# Editing a Minibinder Against an Archaeal RNase P Protein

The target is ribonuclease P protein component 1 from a Woesearchaeota archaeon, possibly one domain of the full protein. It belongs to the RNase P machinery, which trims the leader from precursor tRNAs.

Target sequence: MITTHTLNVARHELIGLAASIVAATNPRLVGTTGIVVDETKHFVTIDTSRGRKRVPKRACTFRFGGVDIEGRDIEVAPEERIKLKVNHGRS

The binder is a 69-residue helical minibinder.

Starting binder sequence: SEDALAARYFKSRRDLLIYRINDAFNRIFSLLDMREAGRGDAAEIARELKYYRALRKSLRNEFRAVMAQ

The predicted pose of the binder on its target:
């Protein structure tokens, strides 16, 4: 991956990335760690050592490679997420 | 082919599919960036976008099947 893609994780392909949940409205989700194996508009599925967890984007803050992303900021269909151009006022 | 070459460097189908999904994404991202910048042939960009979007979708479906095992 080039440096620009790393800096703009919100537009990047999430499948295959190491991910963790660093904050969540459901505290049982915090610390969920694994590899992203699916993404939809509303959910991310993380393959963990304990199995797959399908977690709601809007309820979680994710860490991808040291970058924290609010799930509500990426609550967009994957195909549309890579098209995002506006990086202000879009939260 | 590029797929056969990539298969030589990966130990599992899971890792190969992750690589291919990300490669397809990178090509889509580059094409979108070119279109936004007004660079390249617009008709060719549209054709390649259609191809790589379909490829990425197919690879993601195959990956889901692999991970269902």
């Amino acid at each position: 991956m080039i440096t620009t893609h790393t800096l703009n994780v919100a537009r990047h392909e999430l499948i295959g990335l190491a991910a963790s949940i660093v904050a969540a409205t459901n505290p049982r989700l915090v610390g969920t760690t694994g590899i992203v194996v699916d993404e939809t508009k509303h959910f991310v599925t993380i393959d963990t050592s304990r199995g797959r967890k399908r977690v709601p984007k809007r309820a979680c803050t994710f860490r991808f490679g040291g970058v924290d992303i609010e799930g509500r900021d990426i609550e967009v269909a994957p195909e549309e997420r890579i098209k995002l151009k506006v990086n202000h006022g879009r939260s | 082919s590029e797929d056969a070459l990539a298969a030589r460097y990966f130990k599992s189908r899971r890792d190969l599919l992750i690589y291919r999904i990300n490669d397809a994404f990178n090509r889509i991202f580059s094409l979108l960036d070119m279109r936004e910048a007004g660079r390249g042939d617009a008709a060719e960009i549209a054709r390649e976008l259609k191809y790589y979007r379909a490829l990425r979708k197919s690879l993601r479906n195959e990956f889901r099947a692999v991970m269902a095992q």

The site on the target mixes charge and grease. Arg11, His12, Glu13, Ile15 and Gly16 form one stretch, Val37, Asp38 and Glu39 another, and Ile82 and Lys83 lie on a helix. Asp47 and Arg52 sit on strands nearby.

Two binder helices meet this surface. On helix 2, Ile18, Ile21, Phe25, Ile28, Phe29 and Leu32 supply mostly hydrophobic contact, while the side chain of Asn22 hydrogen-bonds to the backbone of the target's Ile15. On helix 3, Arg56 and Arg60 form salt bridges with Glu13, Arg64 pairs with Asp38, Phe63 rests against Ile15 and Val37, and Met67 touches Val37 and Asp47.

Every structure here is a computer prediction, and every ranking comes from scoring the predicted interface; nothing has been measured. Each design edits the incumbent, the best design so far, and replaces it only by ranking higher.

## Ile18Leu/Phe25His/Arg56Gln

This design makes two edits on helix 2, Ile18Leu and Phe25His, and one on helix 3, Arg56Gln. It ranks lower than the starting binder, which remains the incumbent. In the incumbent, Ile18 sits against the target's Gly16, Phe25 covers Arg11, His12, Glu13 and Ile82, and Arg56 forms a salt bridge with Glu13. The edited complex is not predicted with enough confidence to read its new contacts. Glutamine does give up the charge that pairs with Glu13, but three edits arrive together, so the loss cannot be assigned to any one of them.

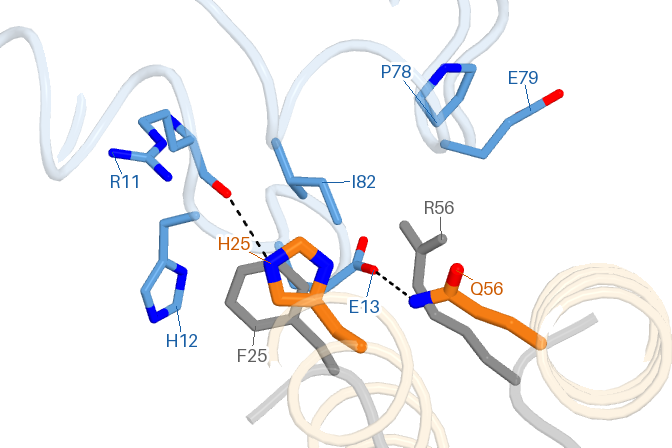
Phe25His and Arg56Gln near target residues Arg11, His12, Glu13 and Ile82, with the old side chains in gray, the new ones in orange and the target in blue. Dashes in these pictures mark polar contacts in a single prediction; only those that persist from model to model count as bonds in the text.

## Ile21Glu

Here a single helix 2 residue changes, Ile21Glu. The design is inferior to the incumbent by the score, and the incumbent stays. Ile21 originally nestles against Glu13 and Ile15 of the target. Glutamate swaps a greasy side chain for a negative one beside the target's own negative Glu13, so repulsion and the loss of hydrophobic contact probably both hurt. The model does not settle on a trustworthy arrangement for the variant.

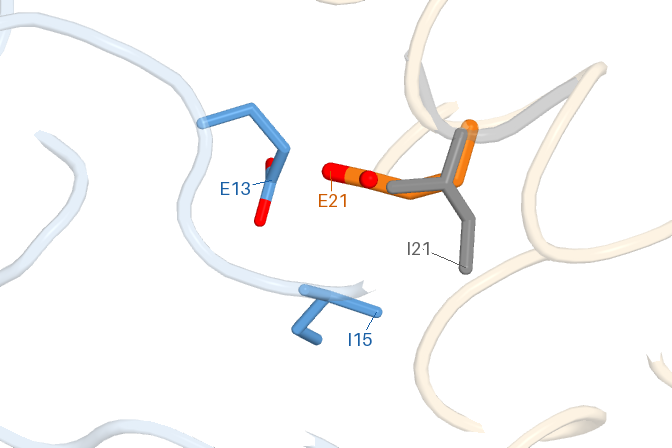
Ile21Glu beside target residues Glu13 and Ile15, with the variant laid onto the earlier design's pose.

## Ile18Met

This edit, Ile18Met, returns to the helix 2 position facing Gly16. Predicted affinity decreases, and the incumbent is unchanged. Methionine is still hydrophobic, but it is longer and more flexible than the isoleucine that touches Gly16. A plausible reading is that this spot is sensitive to shape as well as greasiness. The variant's own contacts are too uncertain to confirm it.

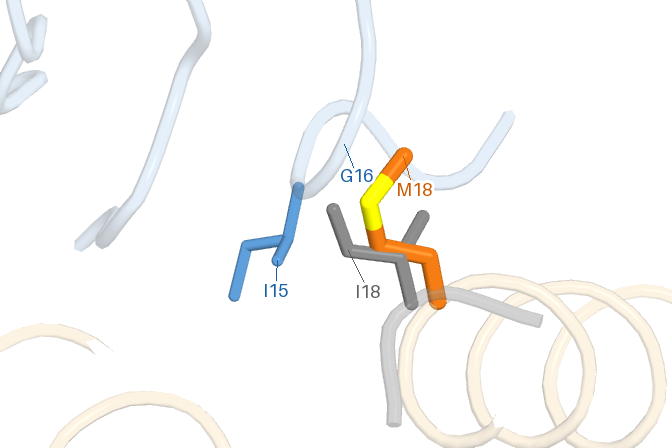
Ile18Met near target residues Ile15 and Gly16.

## Ile18Val

The same position now receives Ile18Val, which shortens the side chain while keeping its branch. This too is a poorer predicted binder than the incumbent, which is kept. Valine is isoleucine with one carbon fewer, so the likely cost is reduced reach toward Gly16. Once more the predicted complex is too unsure to show what replaces the old contact.

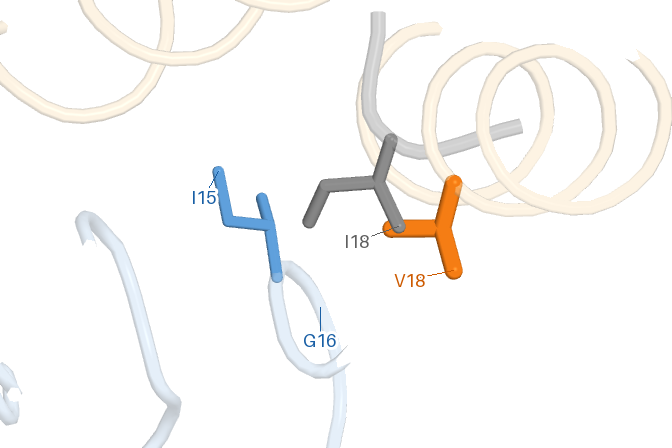
Ile18Val near target residues Ile15 and Gly16.

## Phe25Ile

On helix 2, Phe25Ile replaces an aromatic ring with a branched aliphatic chain. The design ranks lower, leaving the incumbent in place. Phe25 spans four target residues, Arg11, His12, Glu13 and Ile82, only one of them plainly greasy. Isoleucine keeps the hydrophobicity but loses the flat ring, which may matter among such polar and charged neighbors. No reliable pose is available to check this.

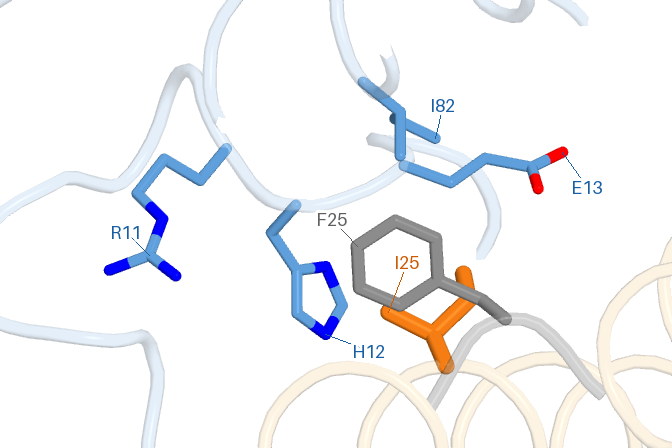
Phe25Ile among target residues Arg11, His12, Glu13 and Ile82.

## Arg14Met

Near the start of helix 2, Arg14Met exchanges a positive side chain for a neutral, hydrophobic one. The result is a predicted loss, and the incumbent holds. Arg14 has only slight contact with the target's Ile35 and Asp47 at this stage. Methionine removes a positive charge near the negative Asp47, yet such light contact does not really explain the drop, and the variant's pose is too uncertain to help.

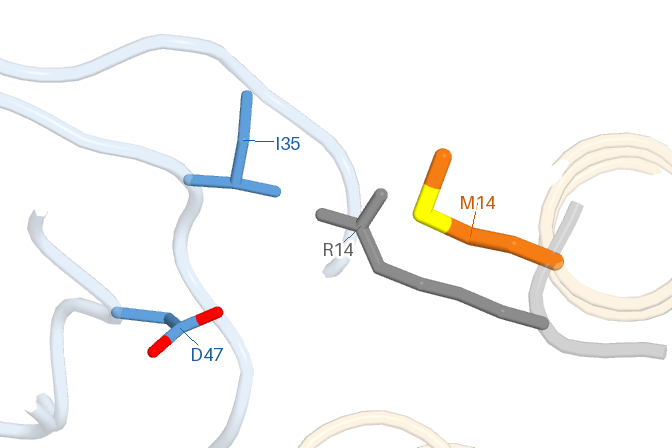
Arg14Met near target residues Ile35 and Asp47.

## Arg56Thr

On helix 3, Arg56Thr puts a small, uncharged side chain where a long, positive one was. The design scores level with the incumbent, which is therefore retained. Arg56 had a salt bridge with the target's Glu13; Thr56 has no lasting contact with the target. Arg60 also pairs with Glu13 in the incumbent, which may soften the loss. The binder also settles in a different pose, so a residue-by-residue comparison is only a rough guide.

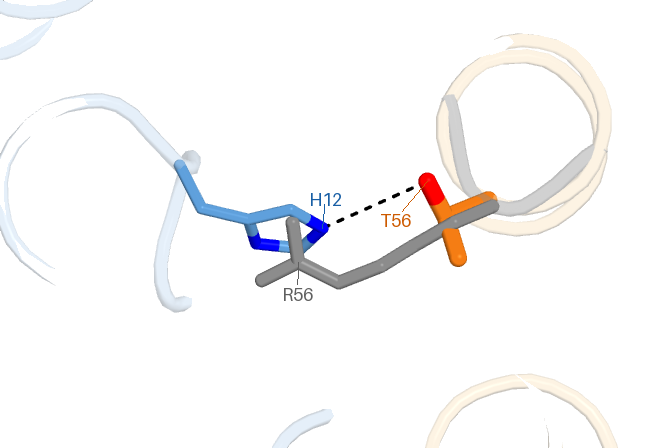
Arg56Thr near target residue His12, with the old binder laid onto the new pose.

## Leu32Lys/Glu36Phe/Arg53Lys

Three edits come together: Leu32Lys and Glu36Phe toward the end of helix 2, and Arg53Lys on helix 3. The trio ranks lower, and the incumbent continues. Leu32 had rested on Ile82, Glu36 had lain along Lys85, and Arg53 had sat near the like-charged Lys83. Lysine at position 32 brings another positive charge toward a target region already containing Lys83 and Lys85, which could be unfavorable. That remains a guess, because the edits are not separated and the new pose is not dependable.

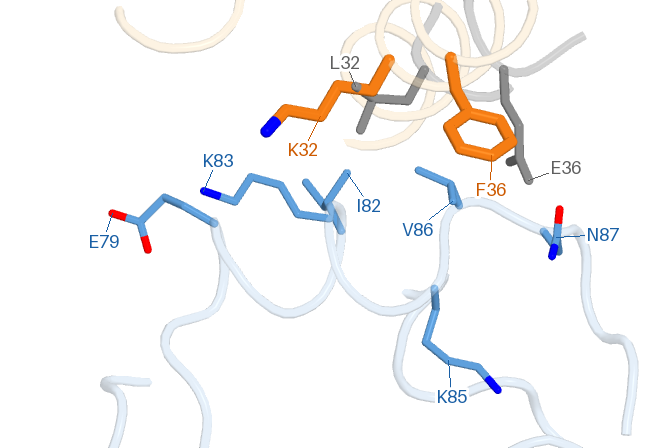
Leu32Lys and Glu36Phe near target residues Ile82, Lys83 and Lys85.

## Phe25His

Phe25His now stands alone, on helix 2. It ranks higher than the starting binder and becomes the incumbent. The histidine side chain still lies against His12, Glu13 and Ile82, and it adds hydrogen bonds to the backbone of Arg11 and Glu13. Histidine is both aromatic and polar, so it can plausibly keep much of the ring's contact while satisfying polar groups.

Elsewhere, Arg14 gains a salt bridge with Asp47 and Phe29 now touches Ile82, while Glu36 loses its contact with Lys85. The result also shows that Phe25His alone does not account for the lower rank of the earlier triple edit; Ile18Leu, Arg56Gln or the combination must contribute.

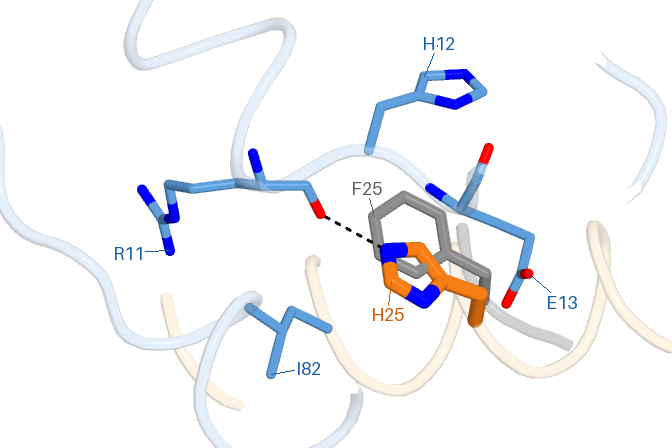
Phe25His with target residues Arg11, His12, Glu13 and Ile82.

## Asn22Leu

Built on the His25 design, Asn22Leu changes a polar helix 2 residue to a greasy one of similar size. Predicted affinity decreases sharply, and the incumbent is kept. Asn22 touches Glu13, and its side chain hydrogen-bonds to the backbone of Ile15. Leucine cannot make that hydrogen bond, which probably leaves a polar group on the target without its partner. The variant's pose is too uncertain to reveal any compensation.

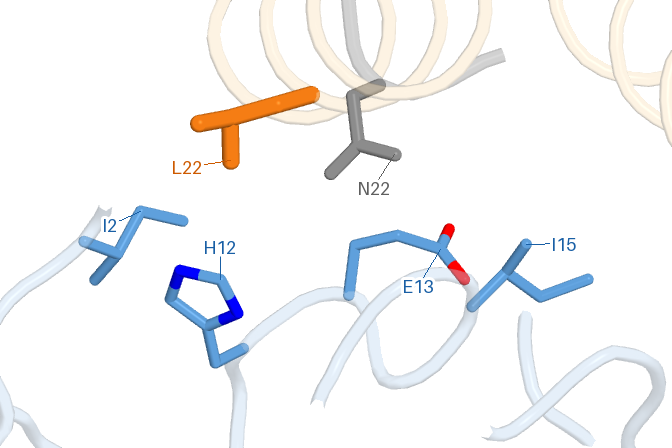
Asn22Leu near target residues Glu13 and Ile15.

## Asn22Ala

Asn22Ala trims the same side chain to a single methyl group. This is a far poorer predicted binder than the incumbent, which stays. Alanine is small enough to avoid a clash, yet it too lacks the polar group that reaches Ile15's backbone. Together with the leucine result, this suggests that the hydrogen bond matters more than the size of the side chain. Again, the new contacts cannot be read with confidence.

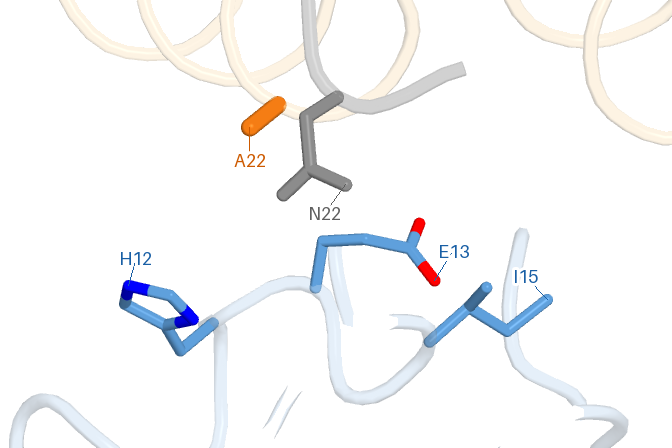
Asn22Ala near target residues His12, Glu13 and Ile15.

## Leu32His/Ile45Val/Arg56Tyr

This design combines Leu32His on helix 2 with Ile45Val and Arg56Tyr on helix 3. It is superior by the score and becomes the incumbent. His32 keeps the contact with Ile82 and adds Lys83. Tyr56 replaces a salt bridge to Glu13 with a hydrogen bond and packing against the same residue. Position 45 has no lasting target contact before or after.

Aromatic side chains that also carry polar groups may suit this mixed surface, but the three edits are never separated. The gain also comes despite two lost contacts, Ile18 with Gly16 and Phe29 with Ile82.

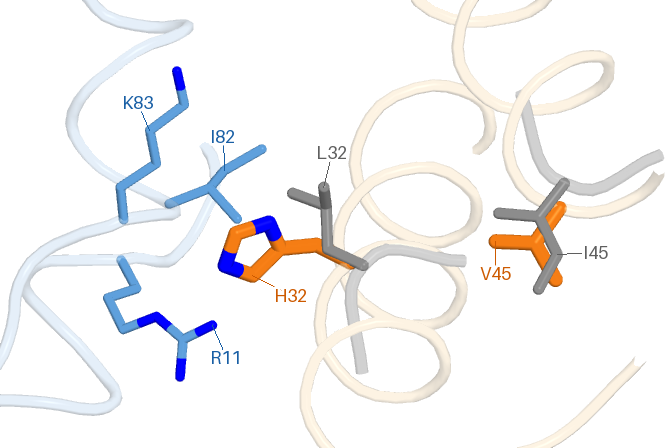
Leu32His and Ile45Val, with target residues Arg11, Ile82 and Lys83.

## Ile18Leu/Tyr19Phe/His25Arg

All three edits fall on helix 2: Ile18Leu, Tyr19Phe and His25Arg. The design ranks far lower, so the incumbent remains. In the incumbent, Ile18 touches Ile15, Tyr19 has no steady target contact, and His25 combines packing with hydrogen bonds to the backbone of Arg11 and Glu13. Arginine would bring a positive charge close to the target's Arg11, a plausible source of trouble. The shared edits and an unreliable pose prevent a firmer conclusion.

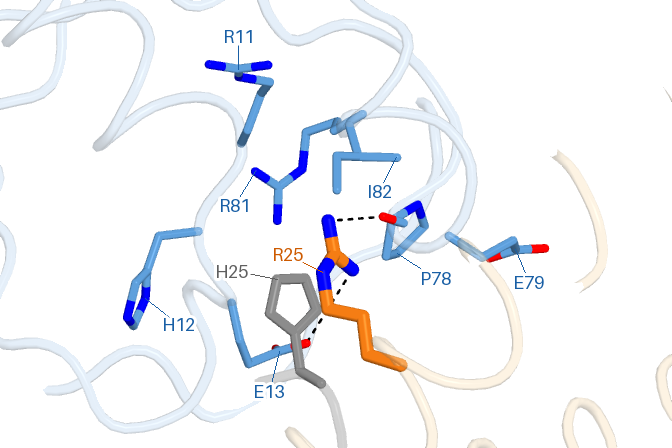
His25Arg among target residues Arg11, His12, Glu13 and Ile82.

## Arg14Phe

Arg14Phe places an aromatic ring near the start of helix 2. Its rank is essentially the same as the incumbent's, so it is not carried forward. Arg14's salt bridge with Asp47 disappears, while Phe14 packs against Val37 and Ile18 regains contact with Gly16. New hydrophobic contact may offset the lost charge pairing.

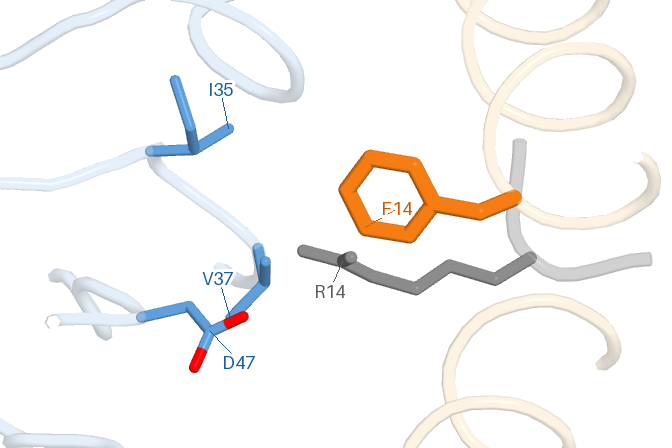
Arg14Phe near target residues Ile35, Val37 and Asp47.

## Arg60Glu

On helix 3, Arg60Glu reverses a charge. There is a large predicted loss, and the incumbent is unchanged. Arg60 lies against Ile15, forms a salt bridge with Asp38 and hydrogen-bonds to the backbone of Glu39. Glutamate would face the negative Asp38 and Glu39, so attraction likely turns to repulsion. The variant has no pose firm enough to interpret.

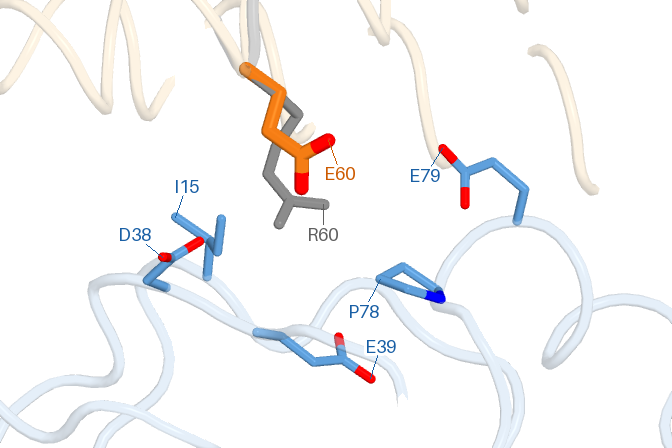
Arg60Glu near target residues Ile15, Asp38 and Glu39, with the variant laid onto the earlier design's pose.

## Glu36Arg

Late in helix 2, Glu36Arg also reverses a charge. The score barely distinguishes this design from the incumbent, which is kept. Glu36 had a salt bridge with Lys85. Arg36 instead lies along Lys85 and hydrogen-bonds to the backbone of Lys83, but it sits near the like-charged Arg11. These gains and losses may roughly cancel.

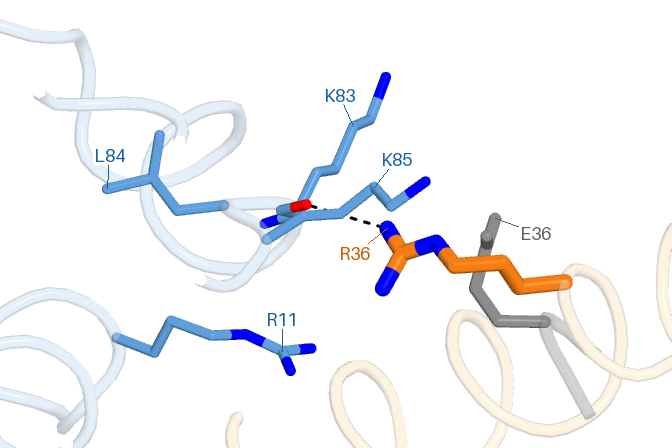
Glu36Arg near target residues Arg11, Lys83 and Lys85.

## Arg60Lys

Arg60Lys keeps the positive charge on helix 3 but changes the group that carries it. The design ranks lower, and the incumbent stays. Arg60's packing on Ile15, salt bridge with Asp38 and hydrogen bond to Glu39's backbone give way to faint contact with Ile15, Glu39 and Pro78. Positive charge alone therefore seems insufficient; arginine's larger, flatter end group probably serves these several contacts better.

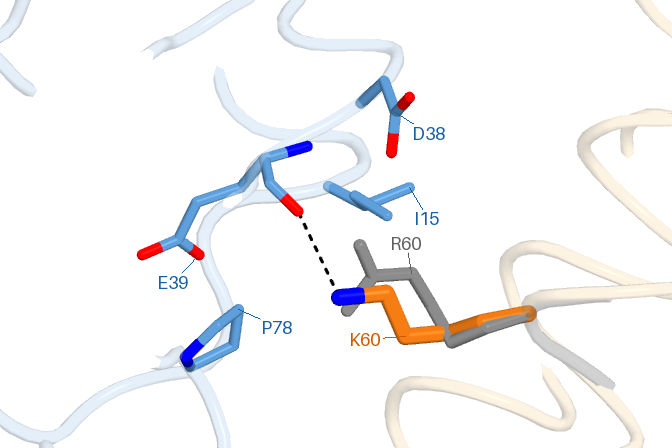
Arg60Lys near target residues Ile15, Asp38 and Glu39.

## Phe29Ile

Phe29Ile swaps an aromatic ring on helix 2 for a smaller, branched side chain. The design ranks far higher and becomes the incumbent. Phe29 touched only Arg11, whereas Ile29 reaches Arg11, His12 and Ile82. The slimmer aliphatic chain may fit better between these neighbors.

Nearby, His25 exchanges its hydrogen bond to Glu13's backbone for one to that residue's side chain, and Arg53 no longer sits close to the like-charged Lys83. These shifts may contribute too.

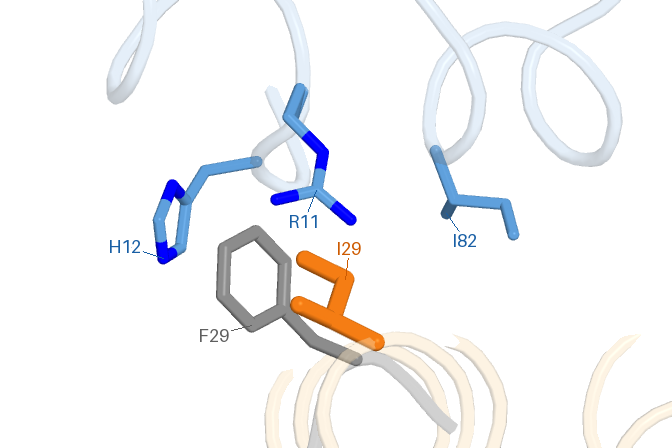
Phe29Ile with target residues Arg11, His12 and Ile82.

## Asn22Lys/Ile29Asn/Arg60Asn

This design joins Asn22Lys and Ile29Asn on helix 2 with Arg60Asn on helix 3. It is far inferior by the score, and the incumbent survives. The edits replace Asn22, with its hydrogen bond to Ile15's backbone; Ile29, with its packing on Arg11, His12 and Ile82; and Arg60, with its salt bridge to Asp38. Disturbing three contact points at once plausibly explains a large loss, but not how much each one contributes. The predicted pose is not reliable.

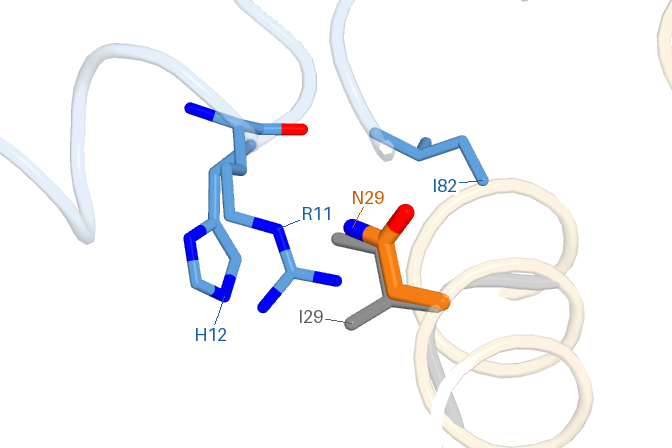
Ile29Asn near target residues Arg11, His12 and Ile82, with the variant laid onto the earlier design's pose.

## The best design

The overall best is the Phe29Ile design, which also carries Phe25His, Leu32His, Ile45Val and Arg56Tyr. It ranks far higher than the starting binder, and its interface is predicted with confidence.

Best binder sequence: SEDALAARYFKSRRDLLIYRINDAHNRIISLHDMREAGRGDAAEVARELKYYRALYKSLRNEFRAVMAQ

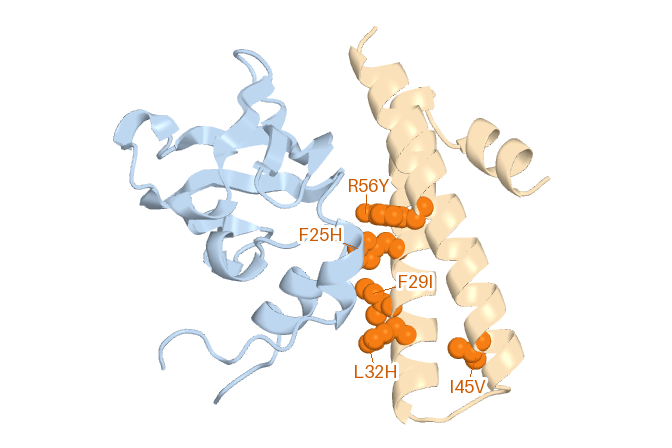
The whole complex, with the target in pale blue, the binder in pale orange and the side chains that differ from the starting binder as orange spheres.

## What this target wants from a binder

The predictions favor a helix 2 that alternates greasy contact with precise polar contact. Position 18 favors isoleucine: methionine and valine each rank lower, and leucine appears only in losing combinations. Position 21 favors a hydrophobic residue over a negative one beside Glu13. Position 22 favors asparagine, whose side chain bonds to Ile15's backbone; leucine and alanine both cost heavily.

Position 25 favors histidine over phenylalanine, and phenylalanine over isoleucine. Position 29 favors isoleucine over phenylalanine, next to Arg11, His12 and Ile82. Histidine at 32 and tyrosine at 56 belong to a successful combination, so their separate value is unknown.

On helix 3, position 60 strongly favors arginine facing Asp38 and Glu39. Lysine is weaker by prediction, and glutamate much worse. Phe63, Arg64 and Met67 also contribute contacts in the best design, but no edit tests them.

Positions 14 and 36 look more tolerant, though not indifferent: phenylalanine at 14 and arginine at 36 change little, while methionine at 14 ranked lower in the starting binder. What the predictions most clearly advise against is negative charge near Glu13, Asp38 and Glu39, and losing the side chain that bonds to Ile15's backbone.